A nanobody against an Arsenophonus serralysin-type protein

The site posed a problem of mixed chemistry: its strands offered aromatic and aliphatic side chains for burial, while the neighboring loops held many polar and charged groups that are costly to strip of water. The target was a peptidase M10 serralysin C-terminal domain-containing protein from Arsenophonus, possibly a single domain of it. All structures here were modeled, and every effect on binding was a prediction, not a measurement.

Target sequence: MPDNSMRYGTDKNDDLYGSDSNDTLFGNNGDDKLSGGKGNDILFGGCGNDHLSGGSGDDKLFGGSGNDHLFGDSGNDNLYGDKGADRLTGGEGNDTFNYLSLDDSLSESPDTITDFEMGKDKIDISTLNIDPDDNFVAIQLVDHFTHRKNEMLFSYSEQENLTKLMLDHDGDGVGEFQINIIGKMNDITNIKLLM

Starting nanobody: QVQLQESGGGLVQAGGSLRLSCTASGRTLGLVIYGWFRQAPGKDREFVAAILWDGTPLDNAGSVKGRFTISRDNAKNTVYLQMNSLKPEDTAVYYCAASRGGFGLGPGDFDYWGQGTQVTVSS

Backbone model:
Amino acid sequence: MPDNSMRYGTDKNDDLYGSDSNDTLFGNNGDDKLSGGKGNDILFGGCGNDHLSGGSGDDKLFGGSGNDHLFGDSGNDNLYGDKGADRLTGGEGNDTFNYLSLDDSLSESPDTITDFEMGKDKIDISTLNIDPDDNFVAIQLVDHFTHRKNEMLFSYSEQENLTKLMLDHDGDGVGEFQINIIGKMNDITNIKLLM
Amino acid sequence: QVQLQESGGGLVQAGGSLRLSCTASGRTLGLVIYGWFRQAPGKDREFVAAILWDGTPLDNAGSVKGRFTISRDNAKNTVYLQMNSLKPEDTAVYYCAASRGGFGLGPGDFDYWGQGTQVTVSS
């Protein structure tokens, strides 16, 4: 099948494989394994704890709900962990880790980016910069929370070997949104944030 | 609270064209997939086309492939359905839909729906 194809799993644990063409895979319910193969693929894990591999090409991976493992592999990939505590590995190329909602990486169940490459990869939180009431409120990078809305803080936990990106969206002095990045990010200006 | 507003429907002769628009407003953050569905009298709502929030097309129903094109203007938060070579069989109410999750392209996979716009294709 050399054309773009749609492939659907069931409500059970499925193994779905794309072709060498641009494919779209839906895992649906269950703990699924999705592999795009070659081509520019789109993978949706659905519900459950899913494993998504983009393969080669410029892929888009959506984990869905549950604790998912997303691997872009090679190419310039776009990874969306969505809800749950997800592990995101960009792989080779210029990869983007996308967050479309605060619920995508809650501080009590944060995502982990396992291989962020400074100078190549990006974390895109630009969609969080828009007030739902149509009042634009810019995210402010701070060194400590001051009880103002949309303050962002980076801190390194030596115990966990994680750099934590935290966002206090509602201004209560506690971050609601958190992304973990494995390793020490000594100069946060080298982390490309799309804000 | 997301609101989807369709426009552009109307009466058109077979072979003609229409362009439908769907503007999203309110709490649109986190929407991943936008779609068009249609419902002819006495029939179930059926999938027409879908697009990702970033403008990447996902799929078109086989019955409209080559004739209908979905697109999105991010700056206007608006999704379009360009309908060419219209047939009487395309007569239906067309609904815009949006989803926060990517579980499939069936009607049950979409969280938000517009009120619909009538398209009538005369022979």

Numbering runs sequentially along each chain, not by an antibody scheme. Each swap altered the binder and was judged against the baseline, the best design up to that point.

Design 1. Following G30D, the target was predicted to be bound worse than by the baseline. The binder's G30, in CDR1, had only grazed target L100, and with aspartate there the complex could not be modeled reliably. The loop may have needed the small size or flexibility of glycine.

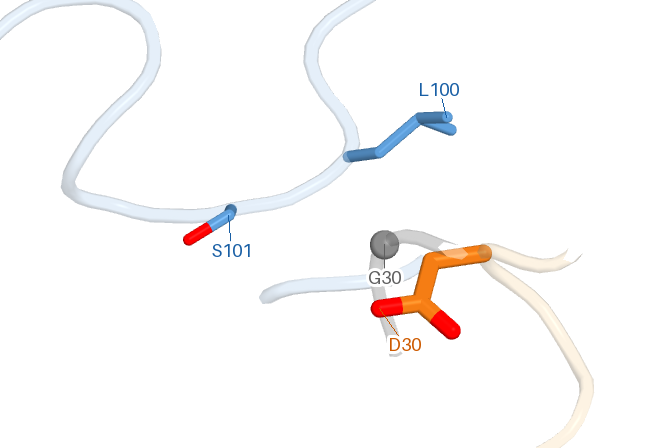
G30D beside target L100 and S101, with the old side chain in gray, the new one in orange and target residues in blue. These views use one predicted model apiece and draw its polar contacts as dashes; some don't hold up in repeat predictions, and the text doesn't count them.

Design 2. With L58S, the binder was expected to bind much less strongly. Its CDR2 leucine had rested against target I42 and F44, and the serine version found no dependable pose. A short, polar side chain probably could not cover that hydrophobic patch.

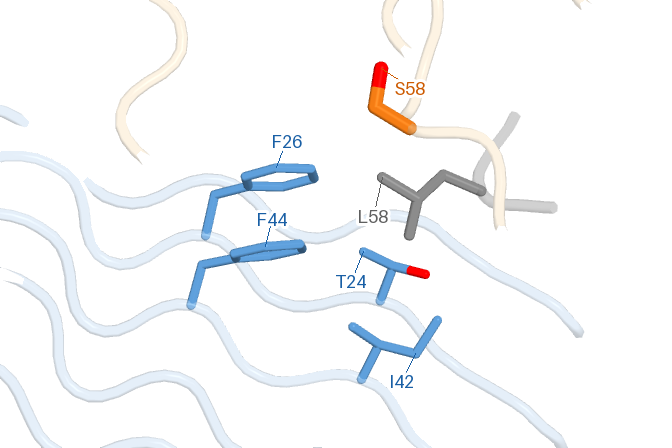
L58S with target T24, F26, I42 and F44.

Design 3. Set against the baseline, the F103M variant bound tighter in the prediction. The phenylalanine in CDR3 had touched target G46 and C47; methionine kept those contacts and also reached target N28 and N29. A flexible chain may have followed these loops better than a rigid ring. F103M entered the baseline.

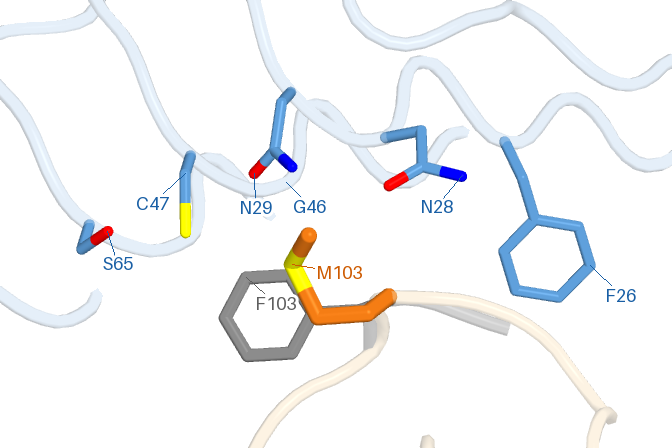
F103M with target F26, N28, N29, G46, C47 and S65.

Design 4. G30W impaired predicted binding. Where glycine had made only slight contact, tryptophan lay against target L100 and S101 and hydrogen-bonded to the backbone of that leucine. The added contacts did not explain the decline, which again suggested a cost to giving up glycine.

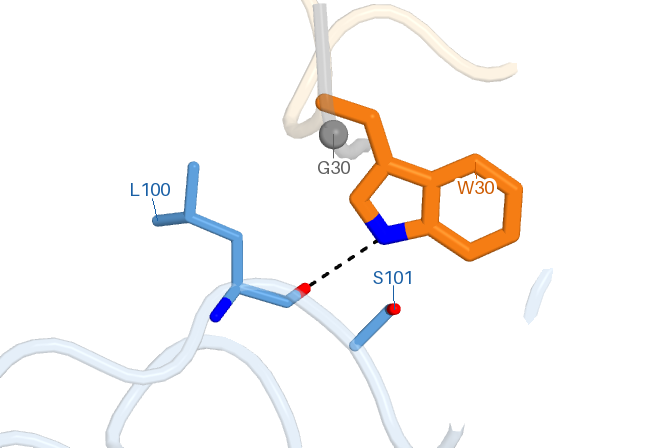
G30W with target L100 and S101.

Design 5. The computed effect of G106R on affinity was beneficial. This CDR3 glycine had no steady contact, whereas arginine hydrogen-bonded to target N28, a plausible use of a long donor side chain. Binder T56 also gained a hydrogen bond to target K60, while binder L52 lost touch with that lysine. The baseline became F103M+G106R.

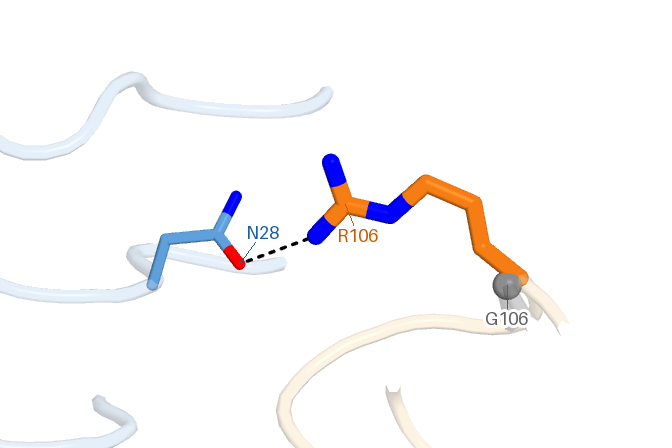
G106R with target N28.

Design 6. After I33N, modeled binding was far worse than the baseline's. The CDR1 isoleucine had sat against the rings of target F26 and F44, and with asparagine no trustworthy pose emerged. An amide of similar size was presumably a poor substitute for hydrocarbon on this aromatic surface.

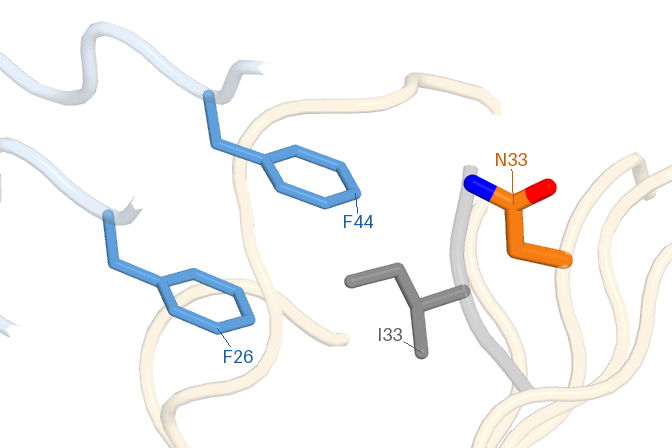
I33N with target F26 and F44.

Design 7. Edited by L29N, the binder was expected to hold the target less strongly. The CDR1 leucine had leaned on target T127, while asparagine merely brushed target L100, T127 and I130. This largely nonpolar spot seemed better matched by leucine.

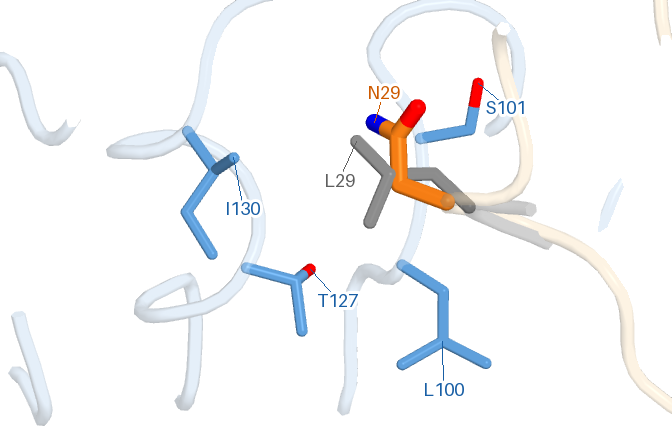
L29N with target L100, S101, T127 and I130.

Design 8. Between D59F and the baseline, the variant was the weaker predicted binder. The CDR2 aspartate had contacted target M6, but phenylalanine hardly reached it, and the pose shifted. Binder R27, V32 and L52 picked up target P132, L100 and K60, respectively. However, binder I33 left target F26, and binder L52 left target F44 and F62. Losing that aromatic coverage may have outweighed the gains.

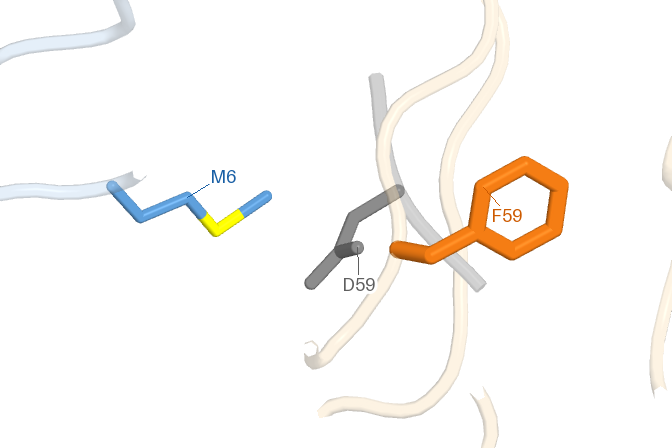
D59F with target M6.

Design 9. L29Y reduced computed binding. Tyrosine kept the leucine's contact with target T127 and added a hydrogen bond to target S126. Elsewhere, binder I33 came off target F26, and the hydrogen bonds from binder T56 and R106 to target K60 and N28 disappeared. As with asparagine, a different shape and added polarity seemed to fit less well than leucine.

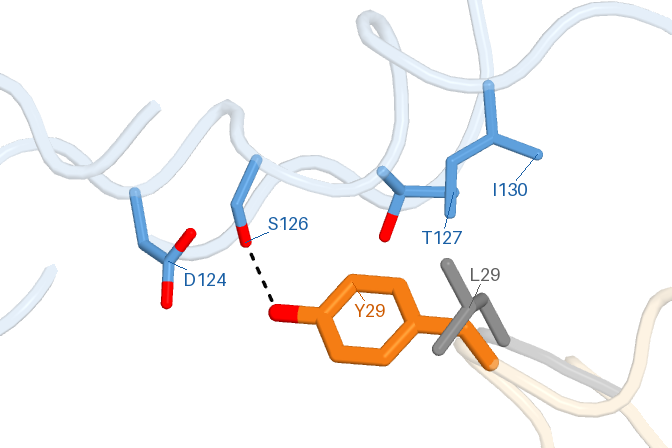
L29Y with target D124, S126, T127 and I130, the old binder laid onto the new pose.

Design 10. For G102S, the predicted effect on affinity was strongly detrimental. The CDR3 glycine had skimmed target F26 and F44. Serine pressed against target F44 and binder R27 gained target P132, but binder W53 lost target Y80 and L100, and binder T56 lost its hydrogen bond to target K60. Even a small side chain here may have pried CDR2 from its seat.

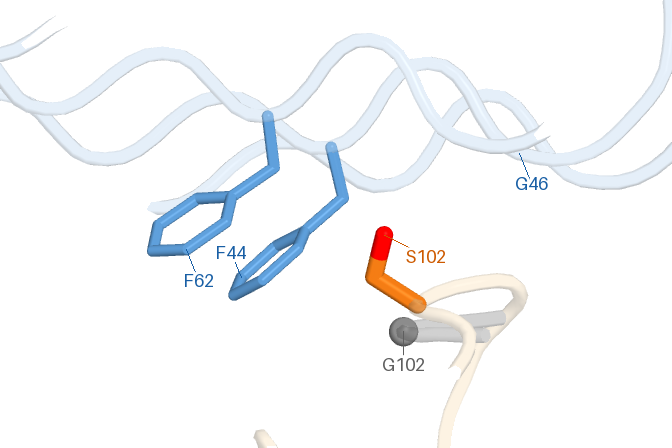
G102S with target F44, G46 and F62.

Design 11. Following G26L, the target was predicted to be bound far better than by the baseline. This CDR1 glycine had lacked a steady partner, and leucine settled against the nonpolar ring of target P132. Binder T28 gained a backbone hydrogen bond to target S101. Binder R100 came to lie against target K83 despite their like charges, and binder R106 lost its bond to target N28. The leucine may have both covered the proline and steadied CDR1. The baseline became G26L+F103M+G106R.

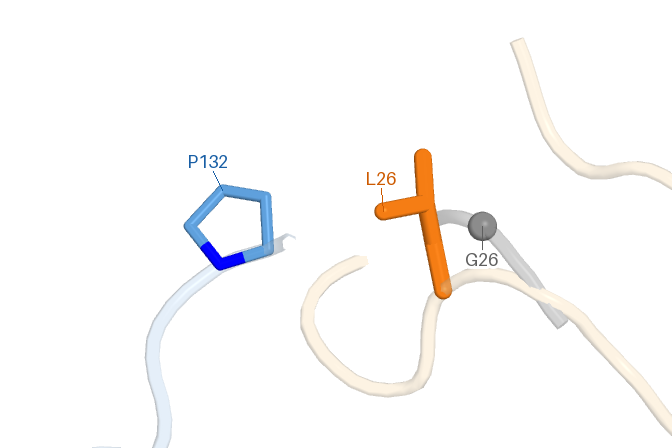
G26L with target P132.

Design 12. With G30M, the binder was expected to bind less strongly. Methionine made firmer contact with target L100 than glycine had, but binder T28 lost its backbone bond to target S101, and binder R100 left target K83. Even a flexible side chain apparently disturbed the loop's placement.

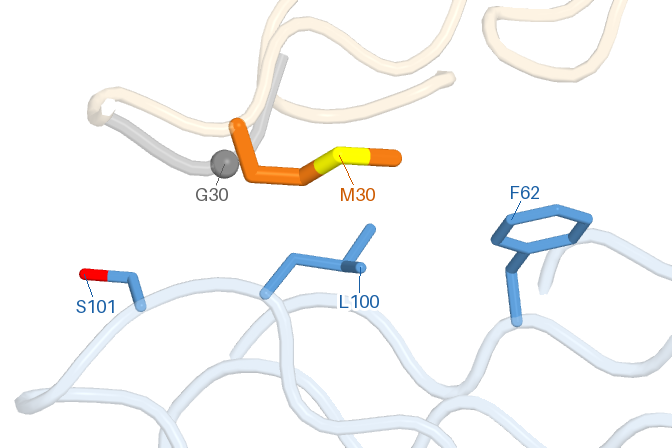
G30M with target F62, L100 and S101.

Design 13. The L26Y variant and the baseline bound about equally in the prediction. Tyrosine rested on target P132 just as leucine had, suggesting that either an aromatic or an aliphatic surface could serve. The baseline kept leucine.

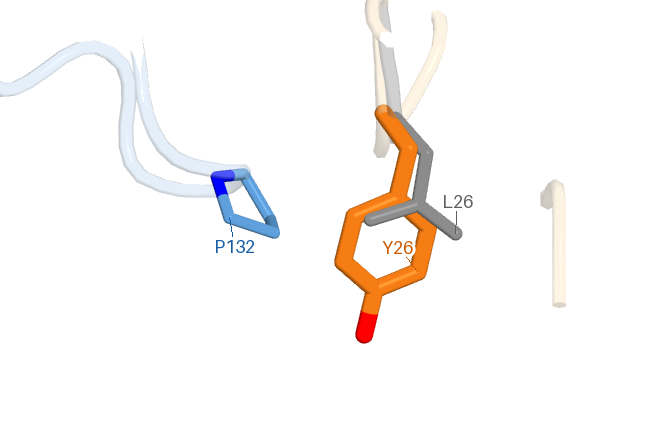
L26Y with target P132.

Design 14. G30I impaired modeled binding. Like glycine, isoleucine only grazed target L100 and S101, and the backbone bond between binder T28 and target S101 was lost. Acidic, aromatic, flexible and branched replacements had now all fallen short, which pointed to a preference for glycine itself.

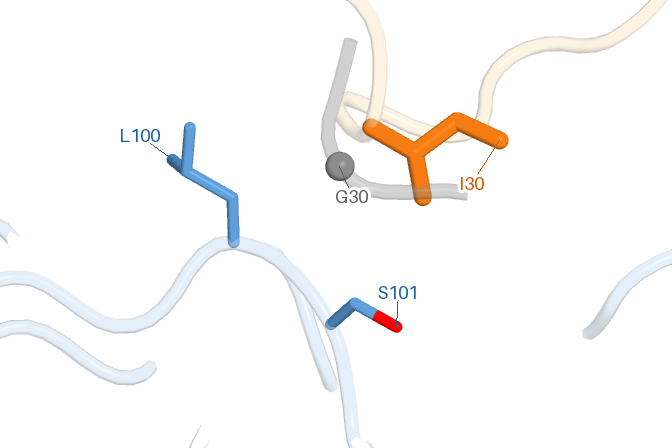
G30I with target L100 and S101.

Design 15. The expected effect of D59P on affinity was detrimental. The aspartate's contact with target M6 was by now slight, and proline made it closer. Yet binder T28, I33 and T56 lost their contacts with target S101, F26 and K60, respectively. As with phenylalanine, replacing this aspartate seemed to unsettle the wider interface.

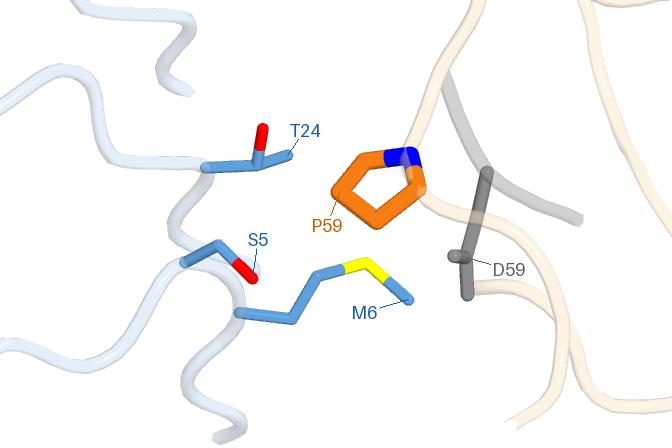
D59P with target S5, M6 and T24.

Design 16. After V32K, predicted binding was worse than the baseline's. Lysine retained the CDR1 valine's contact with target F62, reached target L100 and formed a salt bridge with target D82. Meanwhile, binder T28 lost its bond to target S101, and binder R100 lost both its contact with target K83 and a salt bridge with target D104. The new ion pair apparently did not repay those losses.

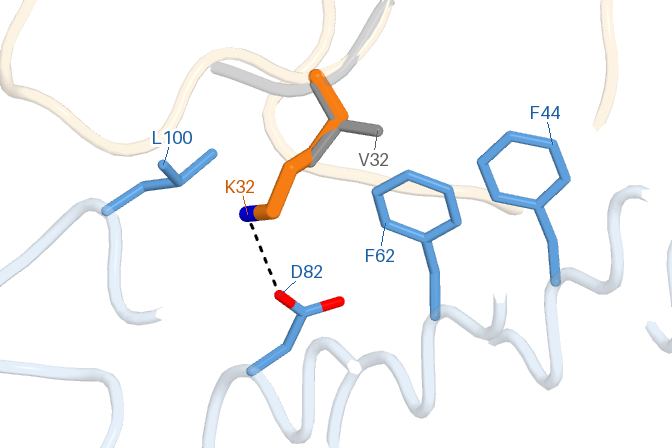
V32K with target F44, F62, D82 and L100.

The best design overall was G26L+F103M+G106R, from design 11. It had a confidently modeled interface and was predicted to bind far better than the starting nanobody.

Final sequence: QVQLQESGGGLVQAGGSLRLSCTASLRTLGLVIYGWFRQAPGKDREFVAAILWDGTPLDNAGSVKGRFTISRDNAKNTVYLQMNSLKPEDTAVYYCAASRGGMGLRPGDFDYWGQGTQVTVSS

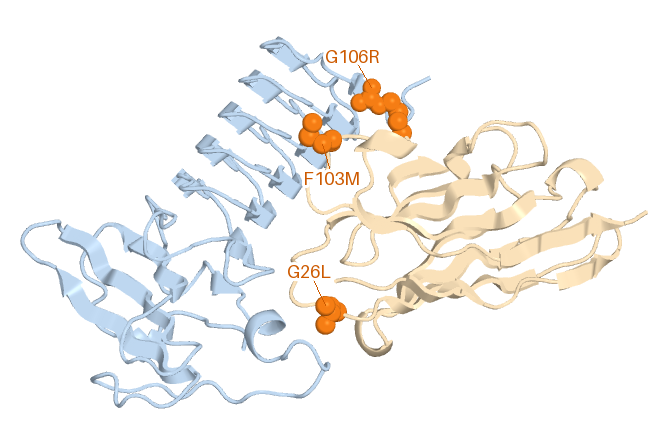
The final complex, with the target in pale blue, the binder in pale orange and the side chains that differ from the start as orange spheres.

The predictions favored hydrophobic cover for target F26, I42, F44 and F62, supplied by binder V32, I33, L52, L58 and L105, with binder W53 against target Y80 and L100. Around that core, they favored leucine or tyrosine at binder position 26 for target P132, and methionine at binder position 103 for the loops bearing target N28 and C47. Arginine at binder position 106 helped when introduced, although its hydrogen bond did not persist.

Polar partners completed the final model. Binder D54 and T56 met target K60, and binder T28 bonded to target S101. Binder R27 paired with target D134, and binder R100 with target D103 and D104.

The predictions disfavored small polar residues at binder positions 33 and 58 and serine in place of binder G102 most sharply. They also went against every replacement tried for binder L29, G30, V32 and D59. A new local contact was generally a poor trade when established ones were lost elsewhere.